The starting design is a 66-residue minibinder that lays two helices against a helical patch on its target, a bacterial YlxR family protein. All structures and binding outcomes described here are computed, not measured.

Target sequence: MTEQGTHTKRQRTCISCGVTTDKATLMRIVRTPKGTPEFDAGGRAAGRGAYVCSSECFAAAMKKKKLDRALKTTLDSDDYERIAACVASYEREVRE

Starting binder sequence: SPKEALEELKMDMIVMNLLMNASINRIVARAARSGKMSPEEVEELAETLDKMAEDFRPVRRKVIAQ

Predicted complex (target, then binder):
């Protein structure tokens, strides 16, 4: 996106597919100040964030450890299960 | 190692569940937009697919709890 007045909203890049778009259309995963990886439904949680477009992009990022790299922490299977459940629920509610 | 294999299985189960639900959402949305299925038929399709996904839940949770 250019800044030539066609899009002035804050943009972010999906860590999986590399698309850069309005952050409001992306799902955010955050490492909280306590170090816990969590799904950030509101998009305003404190901490280092990573963005994905969809369940498919989240799954691909998961397989390639891109989320661990983006958040600069190691996520175990319990973390991924918890966050994936949130991603699935969020995507269903928002896209219906 | 057995420990690594278990963790890979857990990750595969998580991914499978996530992609299954994403596919269900896509299928139902396409059916609704097709103009070829009644609202009642779309609802029945959604309920059937959701039931299949719910049947997978206890199997998945048992594996991940290991």
């Amino acid at each position: 996106m250019t800044e030539q007045g066609t899009h002035t909203k804050r943009q972010r890049t999906c860590i999986s597919c590399g698309v850069t778009t309005d952050k409001a259309t992306l799902m955010r995963i955050v490492r909280t100040p306590k170090g816990t990886p969590e799904f950030d439904a509101g998009g305003r949680a404190a901490g280092r964030g990573a963005y994905v477009c969809s369940s498919e992009c989240f799954a691909a990022a998961m397989k390639k450890k891109k989320l661990d790299r983006a958040l600069k922490t190691t996520l175990d299977s319990d973390d991924y299960e918890r966050i994936a459940a949130c991603v699935a629920s969020y995507e269903r509610e928002v896209r219906e | 190692s057995p420990k690594e294999a278990l963790e890979e299985l857990k990750m595969d189960m998580i991914v499978m569940n996530l992609l299954m639900n994403a596919s269900i959402n896509r299928i139902v949305a396409r059916a609704a937009r097709s103009g070829k299925m009644s609202p009642e038929e779309v609802e029945e399709l959604a309920e059937t697919l959701d039931k299949m996904a719910e049947d997978f839940r206890p199997v998945r949770r048992k594996v991940i709890a290991q």

The binder's first helix makes most of the contact. Its Met11, Ile14, Val15 and Leu18 cover a largely nonpolar stretch of the target that includes Phe58, Ala59, Met62, Tyr80 and Ala84. Around them, binder Arg26, Asp50 and Arg60 form salt bridges with target Glu56, Arg92 and Glu81, respectively. Each mutant is built on the incumbent, the best binder so far, and compared with it.

The binder carrying K10L/M11I/A22H/R26K is predicted to underperform the incumbent, here the starting design. His22 gains hydrogen bonds to target Ser55 and Glu91, and Leu10 still rests on target Ser77. However, the shorter, branched Ile11 no longer reaches target Met62, and Lys26 drops the salt bridge to target Glu56. These losses may outweigh the new hydrogen bonds.

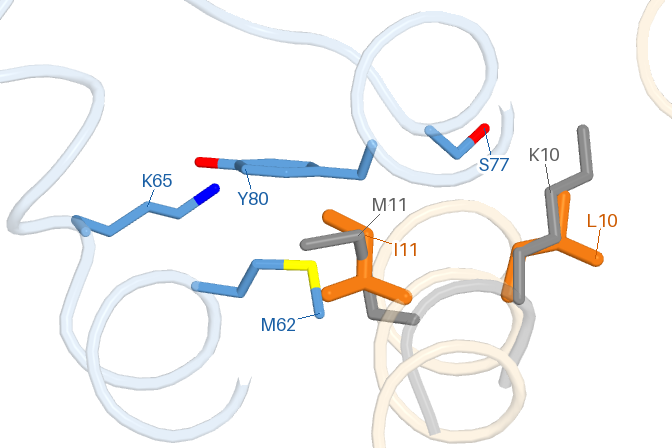
M11I and K10L beside target Met62, Lys65, Ser77 and Tyr80, with old side chains in gray, new ones in orange and target residues in blue. Dashes in these pictures mark polar contacts in a single prediction; a bond that most other predictions lack is treated as absent in the text.

The predicted effect of E41Q/R60L on binding is an improvement. Binder position 41 has no lasting target contact before or after. Leu60 packs against target Glu81 instead of pairing with its charge, and the binder's neighboring Arg61 takes over the salt bridge, while its Ile64 gains contact with target Asp78. Adding packing while keeping a charge partner plausibly explains the gain. Both mutations are carried forward.

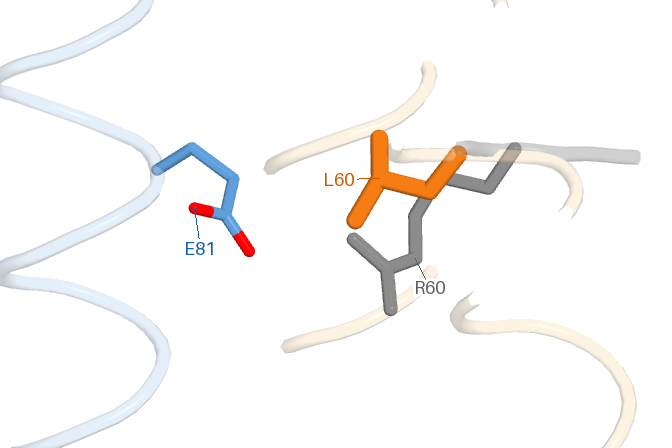
R60L next to target Glu81.

For K10R/A22V/R61L, the computed outcome is strongly negative. Val22 picks up contact with target Ser55, but Arg10 only grazes target Ser77, and Leu61 gives up the salt bridge to target Glu81. With leucine at both 60 and 61, the binder leaves that carboxylate without a positive partner, a likely cost that is not tested separately.

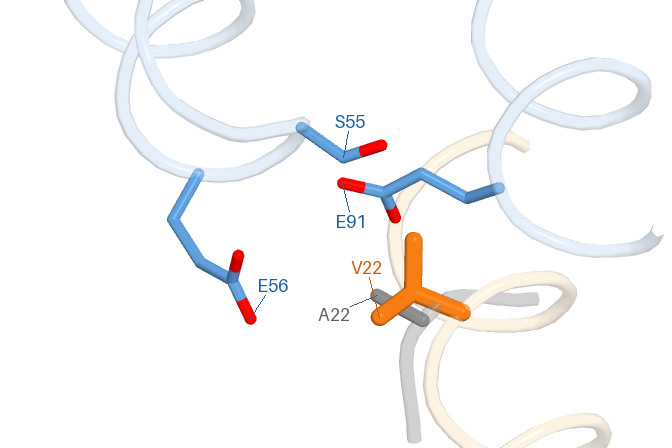
A22V near target Ser55, Glu56 and Glu91.

With E7F/I14V/L18V, the binder is expected to bind less well than the incumbent. Phe7 merely brushes target Lys65. Val14 loses target Ser77, Val18 loses target Ala59 and Val87, and the binder's unchanged Val15 slips off target Ala59 and Met62. Valine is still hydrophobic, but the shorter side chains appear to leave the middle of the interface underfilled.

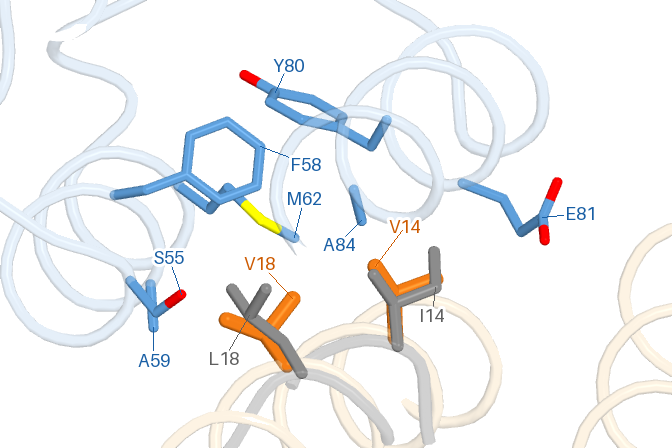
L18V and I14V against target Ser55, Phe58, Ala59, Met62, Tyr80, Glu81 and Ala84.

The modelled effect of L19Q/V28W is a large reduction in binding. Binder Leu19 packs against target Glu56 and Ala59, whereas Gln19 only skims target Lys63, and the nearby binder residues Val15 and Leu18 also shed contacts. Trp28 lies against target Arg95, as the valine does. The first helix seems less well seated, though either mutation could be responsible.

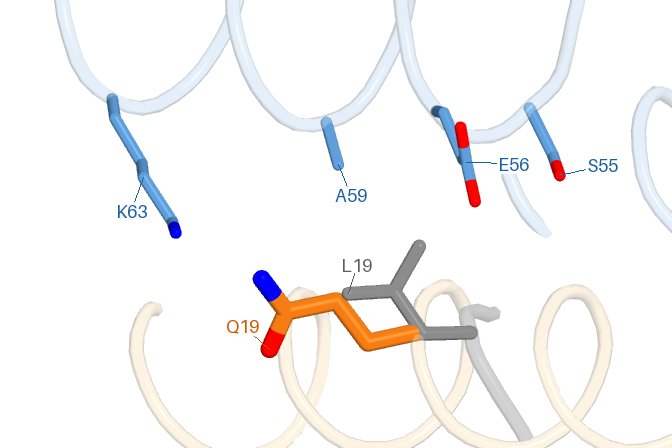
L19Q with target Ser55, Glu56, Ala59 and Lys63.

N25D/I64L comes out far behind the incumbent in computed binding. In the incumbent, Asn25 hydrogen-bonds to target Arg95, and Ile64 sits against target Ser77, Asp78 and Glu81. The mutant cannot be placed reliably on the target, so what the new side chains do, and which one matters, is unknown.

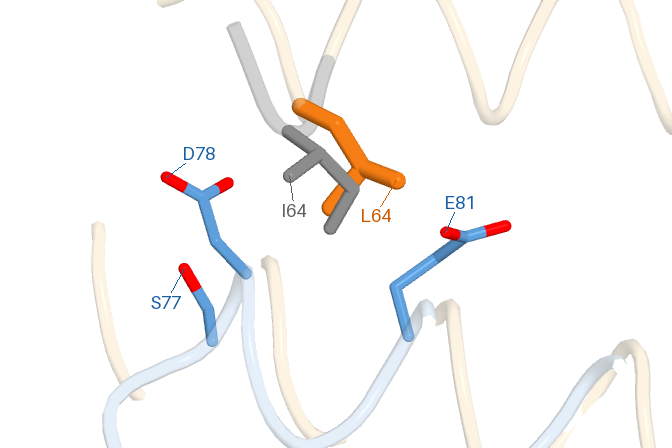
I64L beside target Ser77, Asp78 and Glu81.

A binder bearing E7Y/I24P is predicted to fall short of the incumbent. Tyr7 gains a hydrogen bond to target Lys65, where the glutamate has only a glancing contact with target Ser77. Pro24, like the isoleucine, hardly meets target Arg95, but proline lacks the backbone NH that a helix needs. A disturbed first helix could explain why binder Asn25 loses its hydrogen bond to target Arg95.

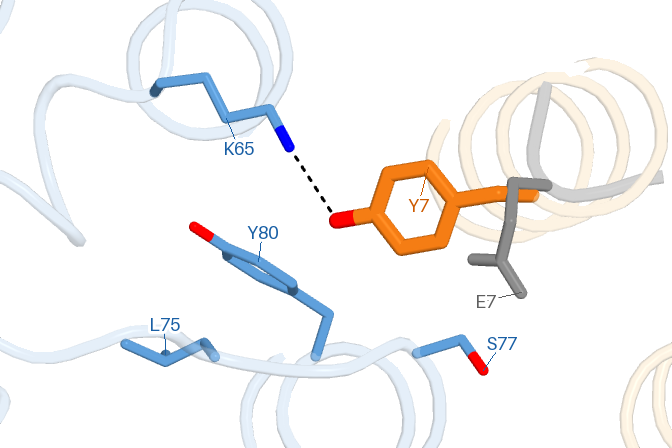
E7Y near target Lys65, Leu75, Ser77 and Tyr80.

The expected effect of A22R/R26M/D50K is weaker binding. Arg22 reaches much farther than alanine and forms a salt bridge with target Glu91, while Met26 stays clear of the target. Lys50 forfeits the aspartate's salt bridges to target Arg92 and Arg95, and binder Asn25 also lets go of target Arg95. Turning a positive charge toward those arginines may cost more than the new bridge returns.

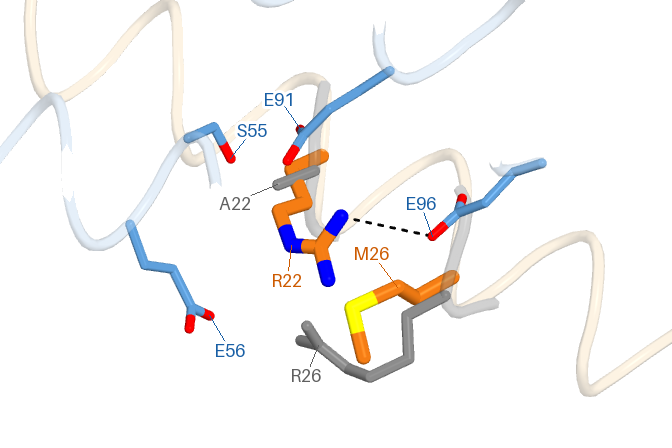
A22R and R26M with target Ser55, Glu56, Glu91 and Glu96.

The computed result for K10E/M11Q/N21E is sharply negative, with no trustworthy bound arrangement. In the incumbent, Lys10 touches target Ser77, Met11 lies on target Met62 and Tyr80, and Asn21 rests on target Ala88. Glutamine is a poorer chemical match for a nonpolar surface, and the two glutamates add negative charge near an acidic target helix. Either change could contribute.

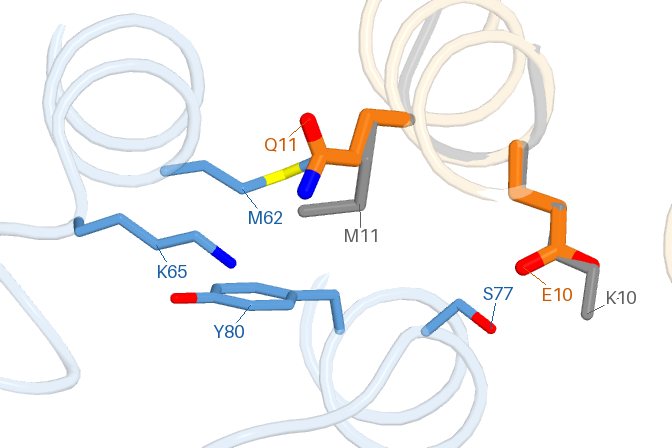
M11Q and K10E laid onto the incumbent's pose, with target Met62, Lys65, Ser77 and Tyr80.

Carrying L18R/L19I/I64V, the binder is predicted to perform far worse than the incumbent, and its position on the target is uncertain. Binder Leu18 normally nestles among target Ser55, Phe58, Ala59, Ala84 and Val87, where an arginine would have to bury its charge. That is the likeliest problem, although the subtler changes at binder positions 19 and 64 also alter packing residues.

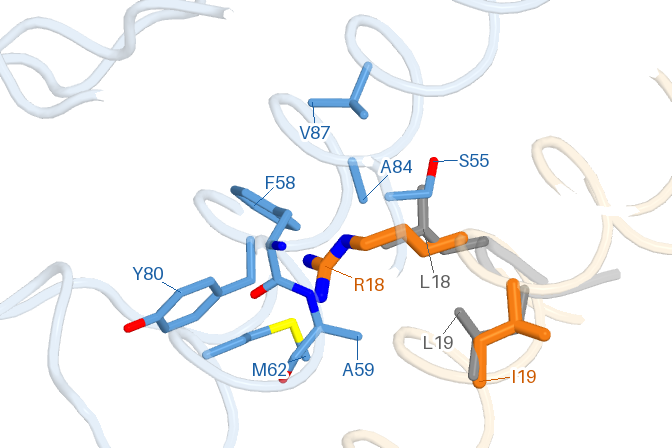
L18R and L19I laid onto the incumbent's pose, with target Ser55, Phe58, Ala59, Met62, Tyr80, Ala84 and Val87.

The predicted effect of V15I/N17Y/A22R/D50Y is stronger binding. Ile15 brings a larger side chain to the same target residues, Ala59, Met62 and Lys63. Tyr17 reaches target Ala85, which the asparagine does not, and Arg22 forms salt bridges with target Glu56 and Glu91. Tyr50 trades the aspartate's salt bridges for packing on target Arg92.

Elsewhere, binder Arg57 pairs with target Glu81, while binder Ile14, Leu18 and Leu19 give up some contact. A22R also appears in the earlier mutant with Lys50, so its companions evidently matter, and no single mutation can claim the gain. All four are carried forward.

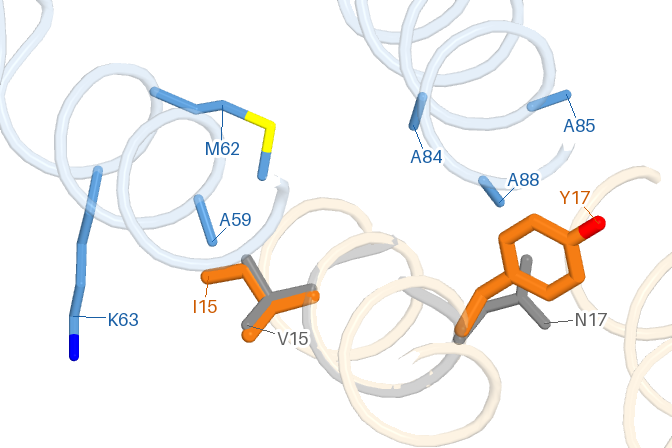
V15I and N17Y against target Ala59, Met62, Lys63, Ala84, Ala85 and Ala88.

For L19E/N25D/M52I, the computed outcome is positive, and this mutant becomes the incumbent. The contacts explain little. Binder position 19 has already lost steady contact with the target, position 52 has none either, and Asp25 sits near the like charge of target Glu91. Binder Arg22 does gain a hydrogen bond and packing with target Ser55, so the benefit may be indirect.

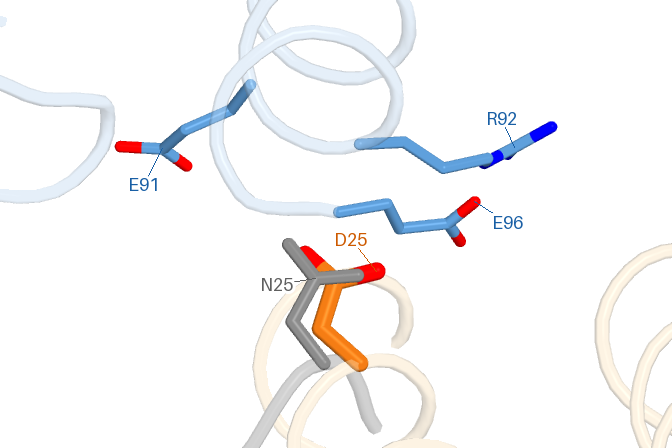
N25D near target Glu91, Arg92 and Glu96.

The binder with Y17F/R22V/E47R/V59I is expected to trail the new incumbent. Phe17 keeps target Ala85 and adds target Ala88, and binder positions 47 and 59 remain away from the interface. Val22 still touches target Glu56 but can supply neither the salt bridge to it nor the hydrogen bond to target Ser55, which is the most evident loss.

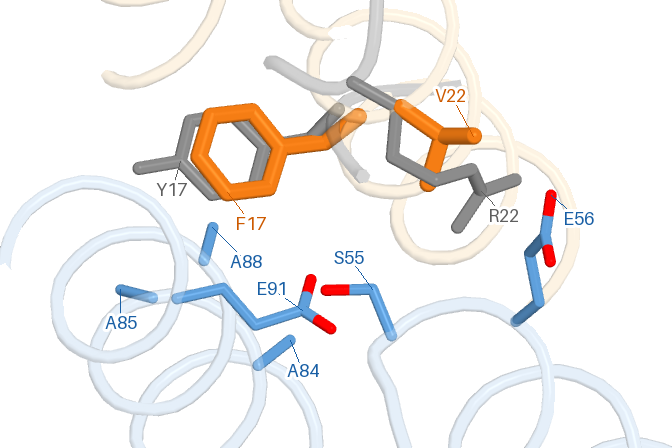
R22V and Y17F with target Ser55, Glu56, Ala84, Ala85, Ala88 and Glu91.

The modelled effect of Y17R/R22I/Y50V/R57D is a reduction in binding, with the binder in a different pose. Ile22 now meets target Arg48 and Asp57 meets target Thr20, while Arg17 and Val50 make only fleeting contacts. Removing both aromatic rings along with the salt bridges to target Glu56 and Glu81 probably leaves too little to favor the original site.

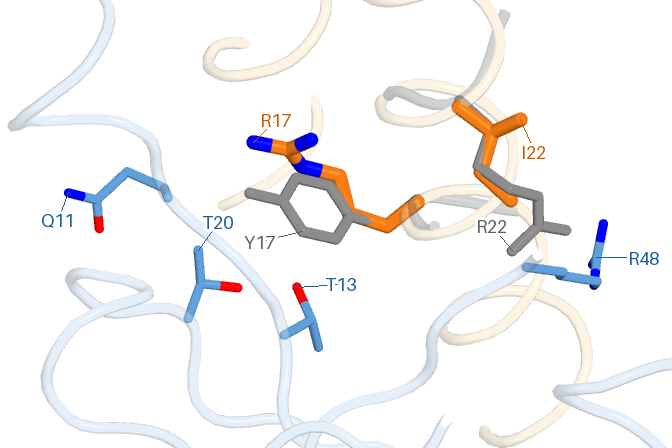
R22I and Y17R with the incumbent laid onto the new pose, beside target Gln11, Thr13, Thr20 and Arg48.

L18A/D25E produces a large drop in computed binding, and no dependable pose emerges. Alanine is too small to fill the space that binder Leu18 occupies against target Phe58, Ala59 and Ala84. Glu25 retains the charge of the aspartate near target Glu91, so the loss of the leucine is the more likely cause.

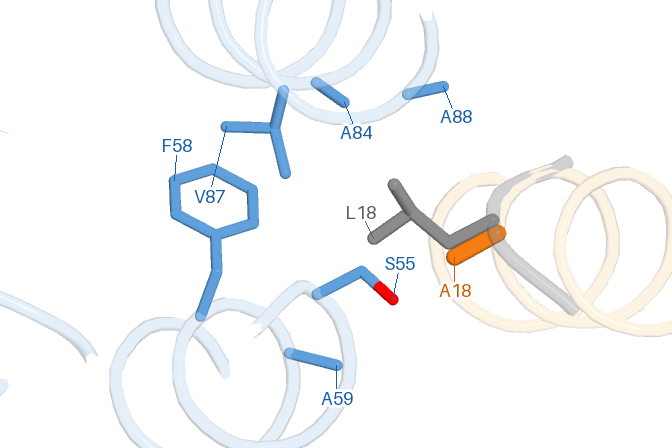
L18A laid onto the incumbent's pose, with target Ser55, Phe58, Ala59, Ala84, Val87 and Ala88.

The binder carrying L18V/Y50E/L60D is predicted to do much worse than the incumbent and likewise finds no convincing placement. Val18 shortens the central side chain, Glu50 removes the ring lying on target Arg92, and Asp60 puts a negative charge where leucine packs on target Glu81. Underfilling and repulsion may both play a part.

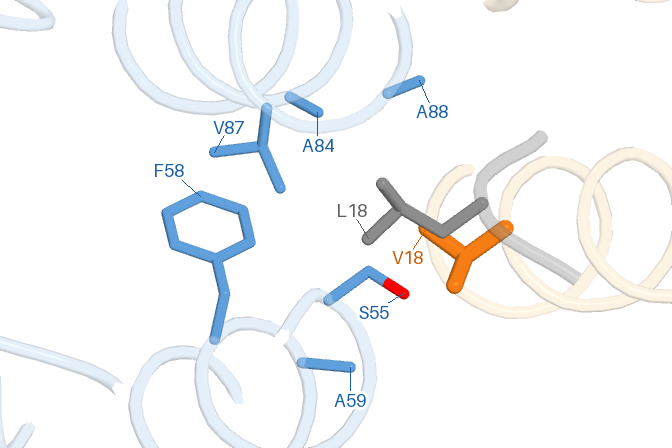
L18V laid onto the incumbent's pose, with target Ser55, Phe58, Ala59, Ala84, Val87 and Ala88.

The expected effect of I15V/Y17N/R22A/Y50D is a severe loss of binding, again without a reliable pose. These mutations restore four starting residues, removing the tyrosines on target Ala85 and Arg92, the arginine at target Ser55 and Glu56, and some bulk against target Met62. The result supports the four replaced residues as a group. Because the same starting residues do allow a pose before L19E/N25D/M52I, it also suggests that the benefit of that trio depends on the group.

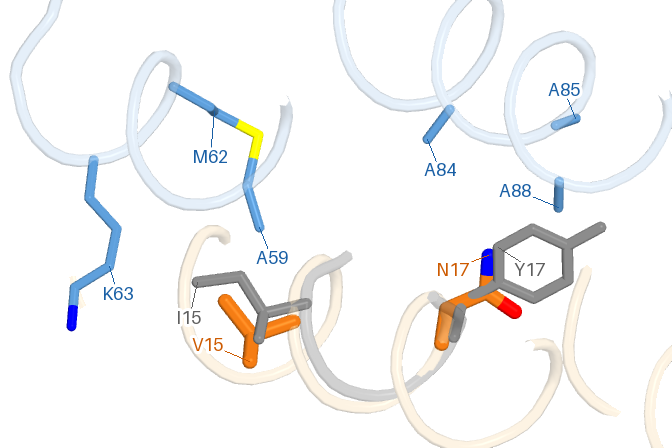
I15V and Y17N laid onto the incumbent's pose, with target Ala59, Met62, Lys63, Ala84, Ala85 and Ala88.

The best design overall combines E41Q/R60L, V15I/N17Y/A22R/D50Y and L19E/N25D/M52I. It is predicted to bind far better than the starting design, with a confidently modelled interface.

Final binder sequence: SPKEALEELKMDMIIMYLEMNRSIDRIVARAARSGKMSPEQVEELAETLYKIAEDFRPVLRKVIAQ

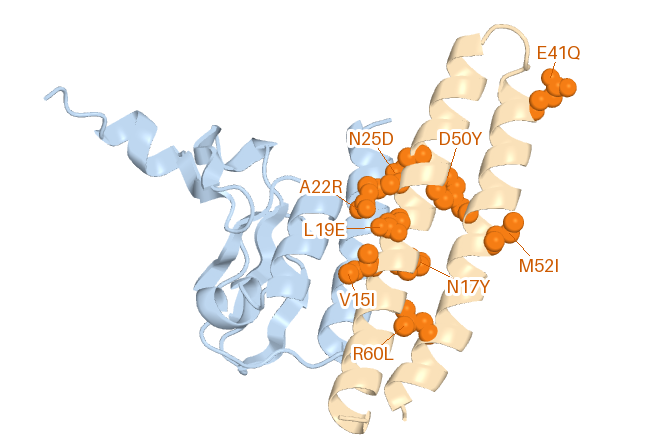
The final complex, with the target in pale blue, the binder in pale orange and side chains that differ from the start as orange spheres.

For this target, the predictions favor a well-filled hydrophobic center, with binder Met11, Ile14 and Ile15 around target Met62, and binder Leu18 against target Phe58, Ala59 and Ala84. At its edges, they favor an aromatic ring at binder position 17 over target Ala85, tyrosine at 50 on target Arg92, and arginine at 22 to engage target Ser55 and Glu56. Target Glu81 appears best served by both packing and positive charge, supplied by binder Leu60 and Ile64 together with Arg57 and Arg61.

Since the mutations come in groups, these preferences remain inferences. The predictions argue against shrinking or charging binder Leu18, making position 11 polar, putting proline into the first helix, placing lysine at 50, and facing target Glu81 with acidic side chains. They also suggest that a new hydrogen bond or salt bridge at the rim is not enough when established contacts are lost along with it.